The target is ocnus, a Janus/ocnus family protein from flies. Its binding site spans an acidic helix, the edge of a neighboring sheet and loops bearing aromatic side chains.

Target sequence: MVDAKLDALETVNIDEGRFKYILIKVYGKEQTDGTEPSKLIVRGFTRSGFHSDIYDEVTELLQPLGLDSECLGGGKIEHRPDLKHIRIFSYSQGFGKADHYEARKLLLTKYPDYKIEVSDSDAY

The starting design is a helical minibinder of 85 residues: SYRARLEILRRYLIRFLAELREEAEELGEGSEERERLFEERYRELKAFLEENGIEFSLVFVVFRSILSPAEYAAFLEFFRRIDEQ

All structures and binding effects here are computed predictions, with no experiments behind them. Substitutions are always in the binder, and target residues are marked as such.

## Position 83

D83, in the fourth helix, hydrogen-bonds to target H51, S92 and the backbone of Q93 and G94. Is the design a worse binder after D to E at position 83?

Yes, it is predicted to bind worse. E83 stays near target Q93 and G94 but loses the bonds to H51 and S92, perhaps because the longer side chain overshoots them. The starting design remains the current lead.

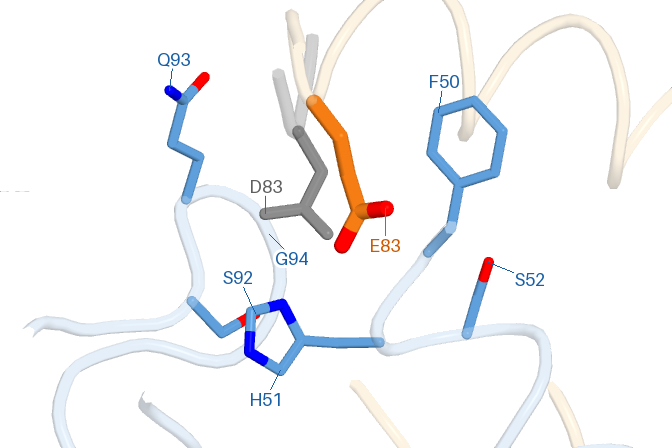
D to E at position 83, with the old side chain gray, the new one orange and target residues, including H51, S92 and Q93, blue. Each close-up shows one of several predicted models, with close polar atoms joined by dashes; the description keeps to bonds found in a majority of the models.

## Positions 57 and 80

S57 nestles against target Y55 and F95 and hydrogen-bonds to the C71 backbone. R80 rests on target F50 and pairs with D53. Would S to G at position 57 with R to F at position 80 hurt the binder's grip?

Yes, predicted binding weakens greatly, and no reliable pose emerges. Losing the serine hydroxyl, the arginine charge or both could be responsible.

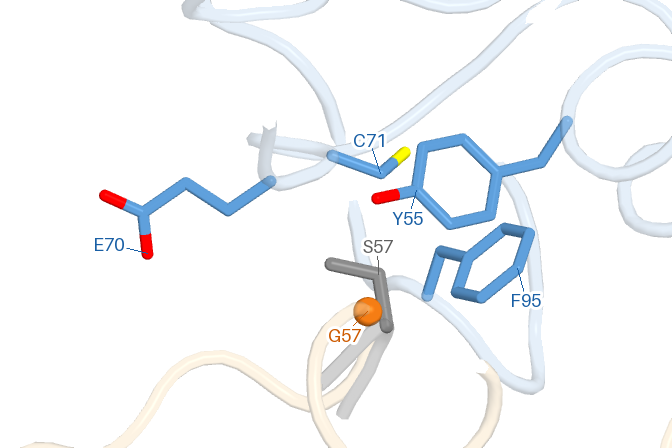
S to G at position 57, overlaid on the earlier pose beside target Y55, C71 and F95.

## Positions 55, 60, 76 and 83

E55 touches target L72, F60 lies against target S52, Y55 and F95, L76 grazes target S52 and D56, and D83 bonds to target H51 and S92. Is it an improvement or a regression to combine E to D at position 55, F to L at 60, L to E at 76 and D to E at 83?

A large predicted regression, with no dependable pose. Reduced aromatic packing and a new acid near target D56 are plausible causes.

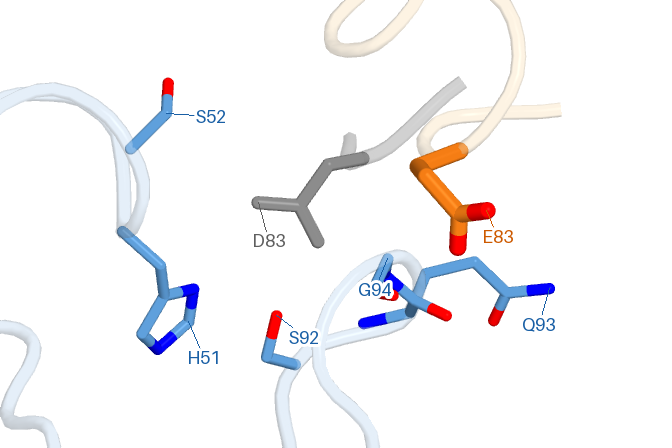
D to E at position 83, overlaid on the earlier pose near target H51 and S92.

## Position 68

S68 sits in a loop without lasting target contact. How would S to T at position 68 change the interaction?

It likely wouldn't change binding, the prediction says, and it is not kept. T68 also stays clear of the target, so its extra methyl group probably matters little.

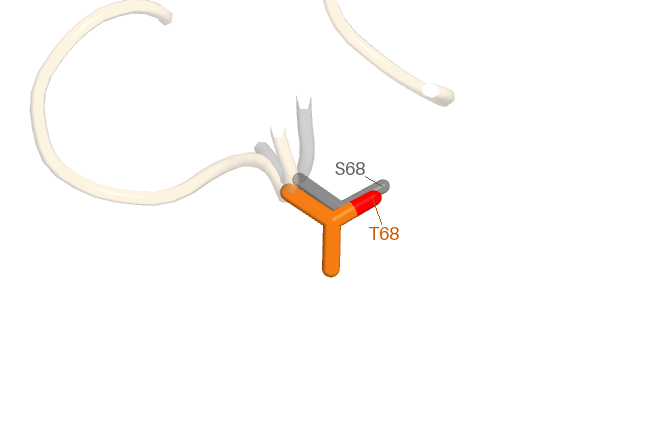
S to T at position 68, with no target residue close enough to draw.

## Positions 64 and 80

R64 forms salt bridges with target D56 and E60, as R80 does with target D53. What do R to K at position 64 and R to W at position 80 do to affinity?

They sharply reduce predicted affinity and leave the binder's placement uncertain. Tryptophan cannot form a salt bridge, and lysine may not reproduce arginine's broad hydrogen bonding.

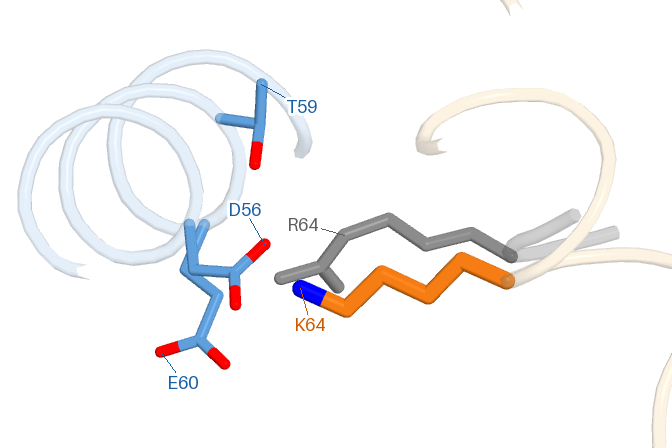
R to K at position 64, with target D56, T59 and E60.

## Position 57

S57, in the third helix, bonds to the target's C71 backbone beside its Y55 and F95 rings. Is S to V at position 57 better, worse or a tie?

Far worse in predicted binding, with no trustworthy pose. This lone substitution shows that the position matters, probably because valine lacks the hydroxyl and crowds a tight space.

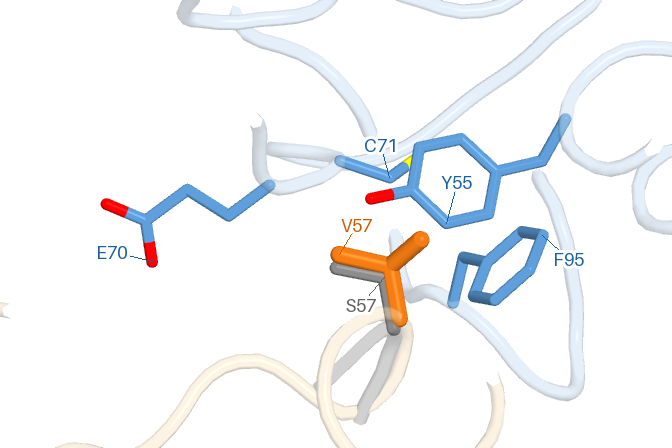
S to V at position 57, overlaid on the earlier pose beside target Y55, C71 and F95.

## Positions 5 and 80

R5 pairs with target E70, and R80 with target D53. Is the candidate with R to I at position 5 and R to M at position 80 a worse binder than the current lead?

Yes, it is predicted to bind far worse and finds no clear placement. Both replacements are uncharged, which likely leaves those target acids without partners.

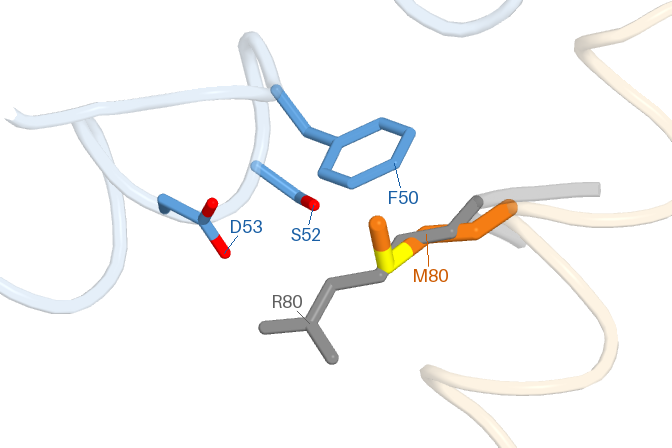
R to M at position 80, overlaid on the earlier pose near target F50 and D53.

## Positions 3, 6, 79 and 83

R3 and L6 make no lasting contact, F79 lies against target S52, G94 and F95, and D83 bonds to target H51 and S92. Would R to Q at position 3, L to K at 6, F to M at 79 and D to E at 83 hurt the grip?

No, they improve predicted binding, and this candidate becomes the current lead. Q3 hydrogen-bonds to target D68, which K6 brushes, while M79 only skims the target. E83 forms a salt bridge with target K20 and hydrogen bonds with H51 and S52. Since E83 alone fares worse, its value seems to depend on the accompanying substitutions.

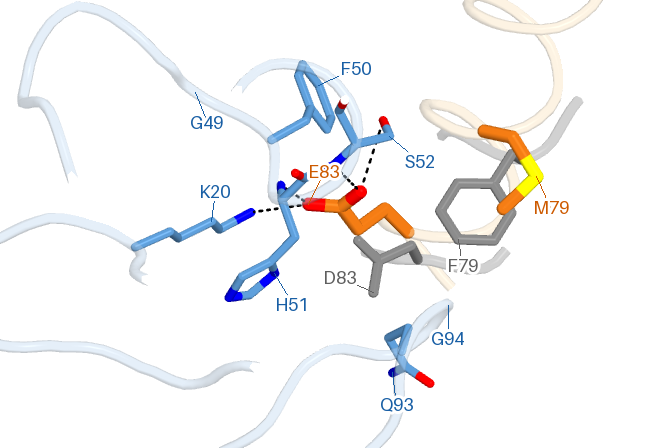
D to E at position 83 and F to M at position 79, with target K20, F50, H51 and S52.

## Positions 12, 51, 67 and 77

Y12, E51, L67 and E77 have no consistent target contact. Do Y to F at position 12, E to K at 51, L to M at 67 and E to N at 77 bring an improvement or a regression?

A large regression in computed binding. The new residues stay off the target too, yet contacts elsewhere slip, including E83's bond to the target S52 backbone. The cause is unclear and may be indirect.

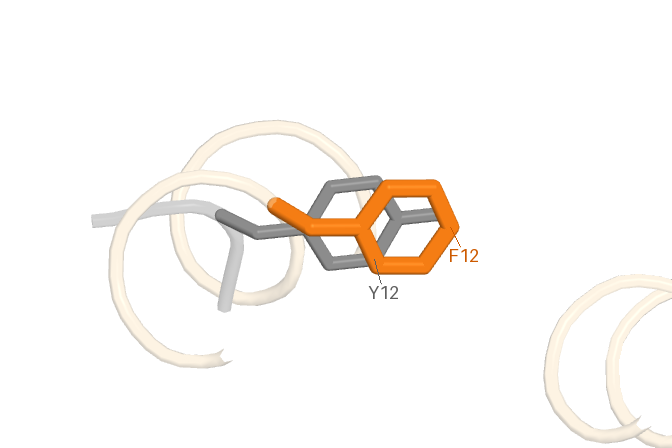
Y to F at position 12, with no target residue nearby.

## Position 73

A73 lies in the fourth helix without steadily touching the target. How would A to G at position 73 change the interaction?

It is predicted to weaken it. The contacts offer no explanation, but glycine's flexibility may destabilize the helix carrying Y72, R80 and E83.

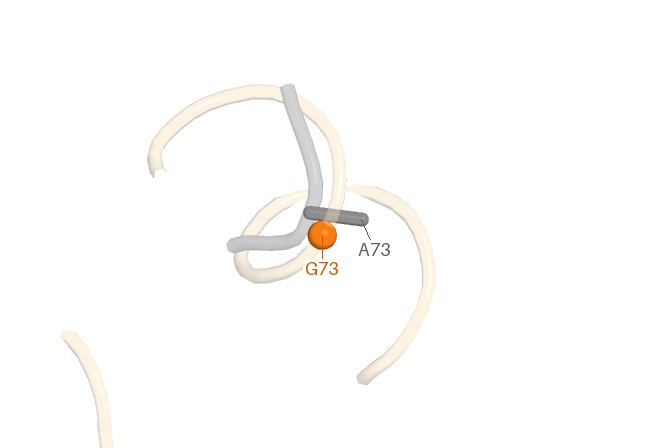
A to G at position 73, with no target residue in range.

## Positions 29, 55, 83 and 84

E29 has no regular contact, E55 touches target E70 and L72, E83 pairs with target K20, and E84 rests on target F50. What do E to L at position 29, E to N at 55, E to D at 83 and E to A at 84 do to affinity?

They leave predicted affinity about the same and are not kept. N55 bonds to the target C71 backbone, D83 retains target K20 and reaches Y124, and A84 nearly loses target F50. Gains and losses may cancel.

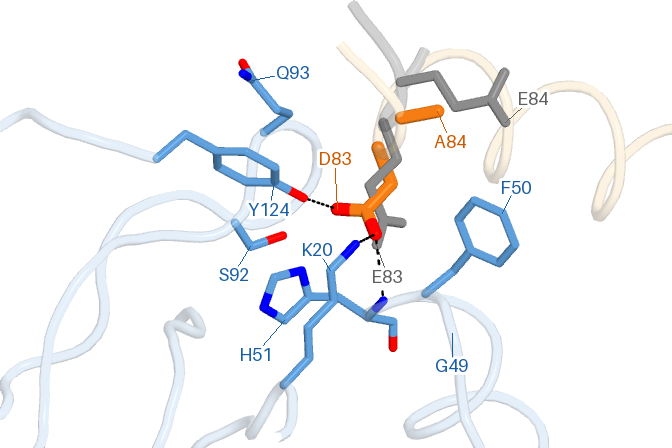
E to D at position 83 and E to A at position 84, with target K20, F50, H51 and Y124.

## Positions 2, 58, 61 and 83

Y2 lies against target Y27, D68 and S69, L58 meets target E70, V61 grazes target Y55 and S69, and E83 pairs with target K20. Is combining Y to F at position 2, L to F at 58, V to A at 61 and E to R at 83 better, worse or a tie?

Far worse in modelled binding, with no reliable pose. Reversing the charge beside target K20 is a likely cause, though it is not tested alone.

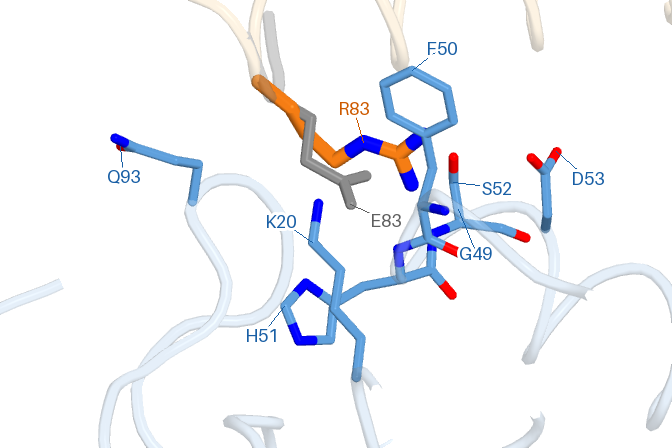
E to R at position 83, overlaid on the earlier pose near target K20, F50 and H51.

## Positions 29 and 55

Both are loop residues, with E29 off the interface and E55 against target E70 and L72. Is the binder worse after E to K at position 29 and E to N at position 55?

No, it is predicted to bind better and becomes the current lead. N55 hydrogen-bonds to the target C71 backbone, and K6 gains a salt bridge with target D68. A neutral amide plausibly suits this acidic strand. However, N55 also appears in the earlier tie, so K29 may contribute despite making no steady contact.

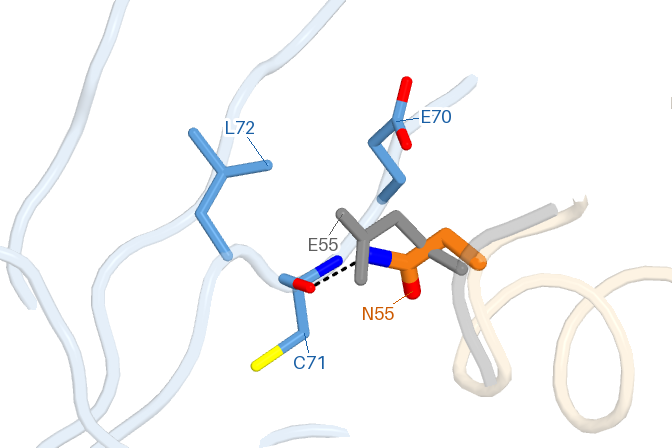
E to N at position 55, with target E70, C71 and L72.

## Positions 80 and 83

R80 pairs with target D53, while E83 engages target K20 and H51. Would R to H at position 80 and E to D at position 83 hurt the grip?

Yes, they are expected to weaken binding. H80 trades the salt bridge for a hydrogen bond to target D53, and D83 makes only glancing contact. Since D83 reaches target K20 in the earlier tie, which retains R80, shortening both side chains may be the problem.

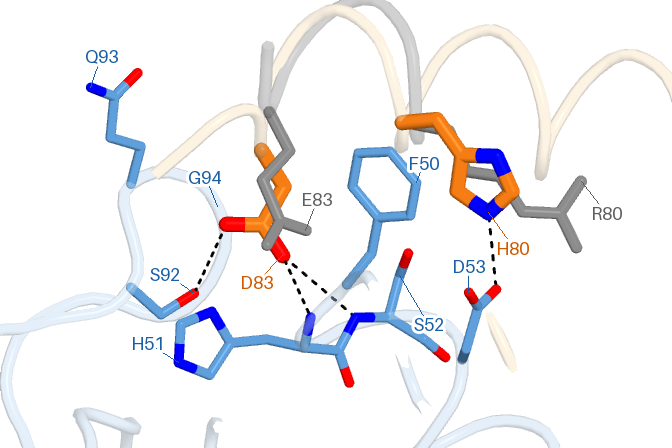
R to H at position 80 and E to D at position 83, with target F50, H51 and D53.

## Positions 64 and 80 again

R64 now pairs with target D56 and hydrogen-bonds to T59, while R80 pairs with target D53. Is R to L at position 64 with R to K at position 80 an improvement or a regression?

A large predicted regression. K80 keeps its salt bridge, whereas L64 merely rests against target T59, E60 and Q63. That points to the lost polar bonds at position 64 as the likelier cause.

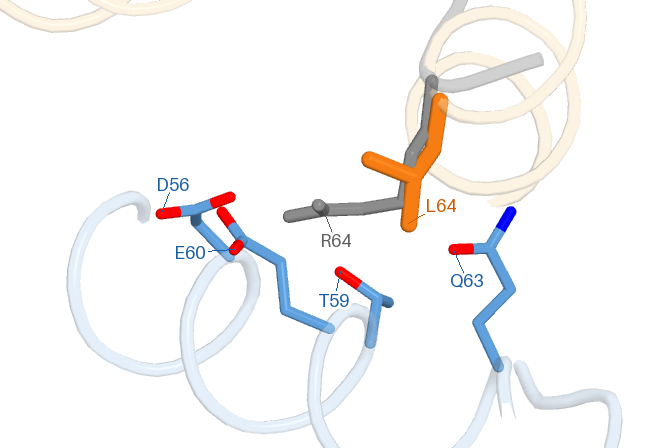
R to L at position 64, with target D56, T59, E60 and Q63.

## Positions 57 and 83

S57 bonds to the target C71 backbone, and E83 to target K20 and H51. How would S to D at position 57 and E to I at position 83 change the interaction?

They greatly weaken it in the prediction, leaving no settled pose. Aspartate probably brings unwelcome charge near target E70, and isoleucine cannot pair with target K20.

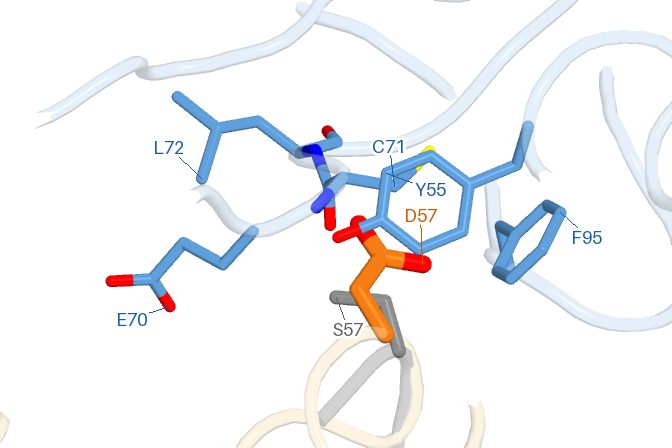
S to D at position 57, overlaid on the earlier pose beside target Y55, E70 and C71.

## Position 58

L58, in the third helix, leans on target E70. What does L to I at position 58 do to affinity?

It raises predicted affinity and is kept. I58 still meets target E70, S57 stops doing so, and K6 settles against target D68. A subtle change in fit is possible, but the contacts do not clearly explain the gain.

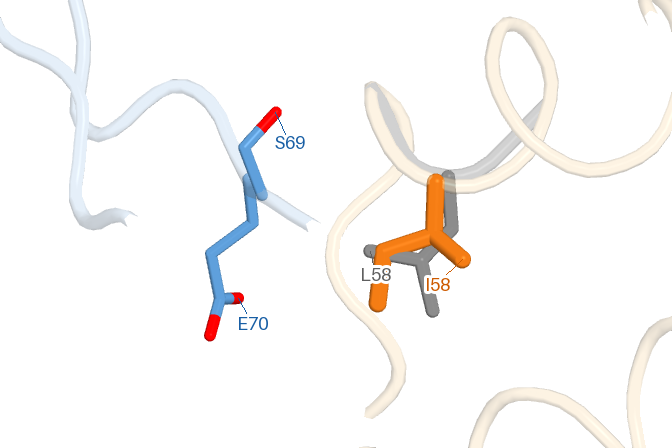
L to I at position 58, with target S69 and E70.

## What the target wants

That last candidate is the best overall, predicted to bind far better than the start. It carries Q3, K6, K29, N55, I58, M79 and E83: SYQARKEILRRYLIRFLAELREEAEELGKGSEERERLFEERYRELKAFLEENGINFSIVFVVFRSILSPAEYAAFLEFMRRIEEQ

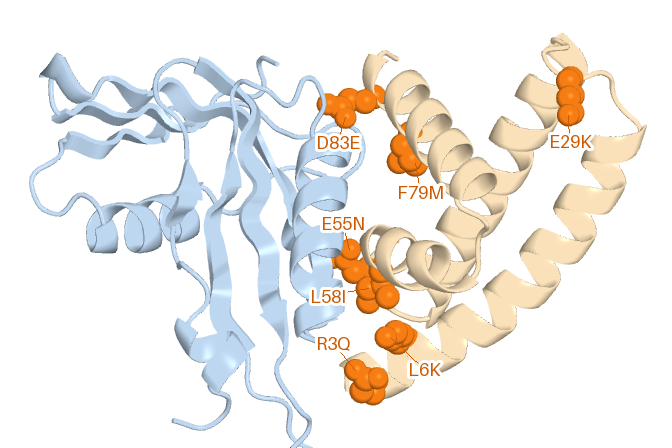
The final complex, with the target pale blue, the binder pale orange and the substituted side chains as orange spheres.

The predictions favor positive side chains facing the target's acids: R5 at target E70, K6 at target D68, R64 at target D56 and R80 at target D53. Every candidate replacing one of these arginines fares worse, though none does so in isolation.

Along the target's strand, they favor a small hydroxyl at binder position 57, isoleucine over leucine at 58 and probably a neutral amide at 55. The best design also keeps aromatic Y2 and F60 against target rings. Position 83 appears to suit an acid near target K20 and H51, with the preferred length depending on other substitutions.

The predictions argue against replacing S57, putting a positive or hydrophobic residue at 83, introducing glycine at helical position 73, or assuming that residues outside the interface can change freely.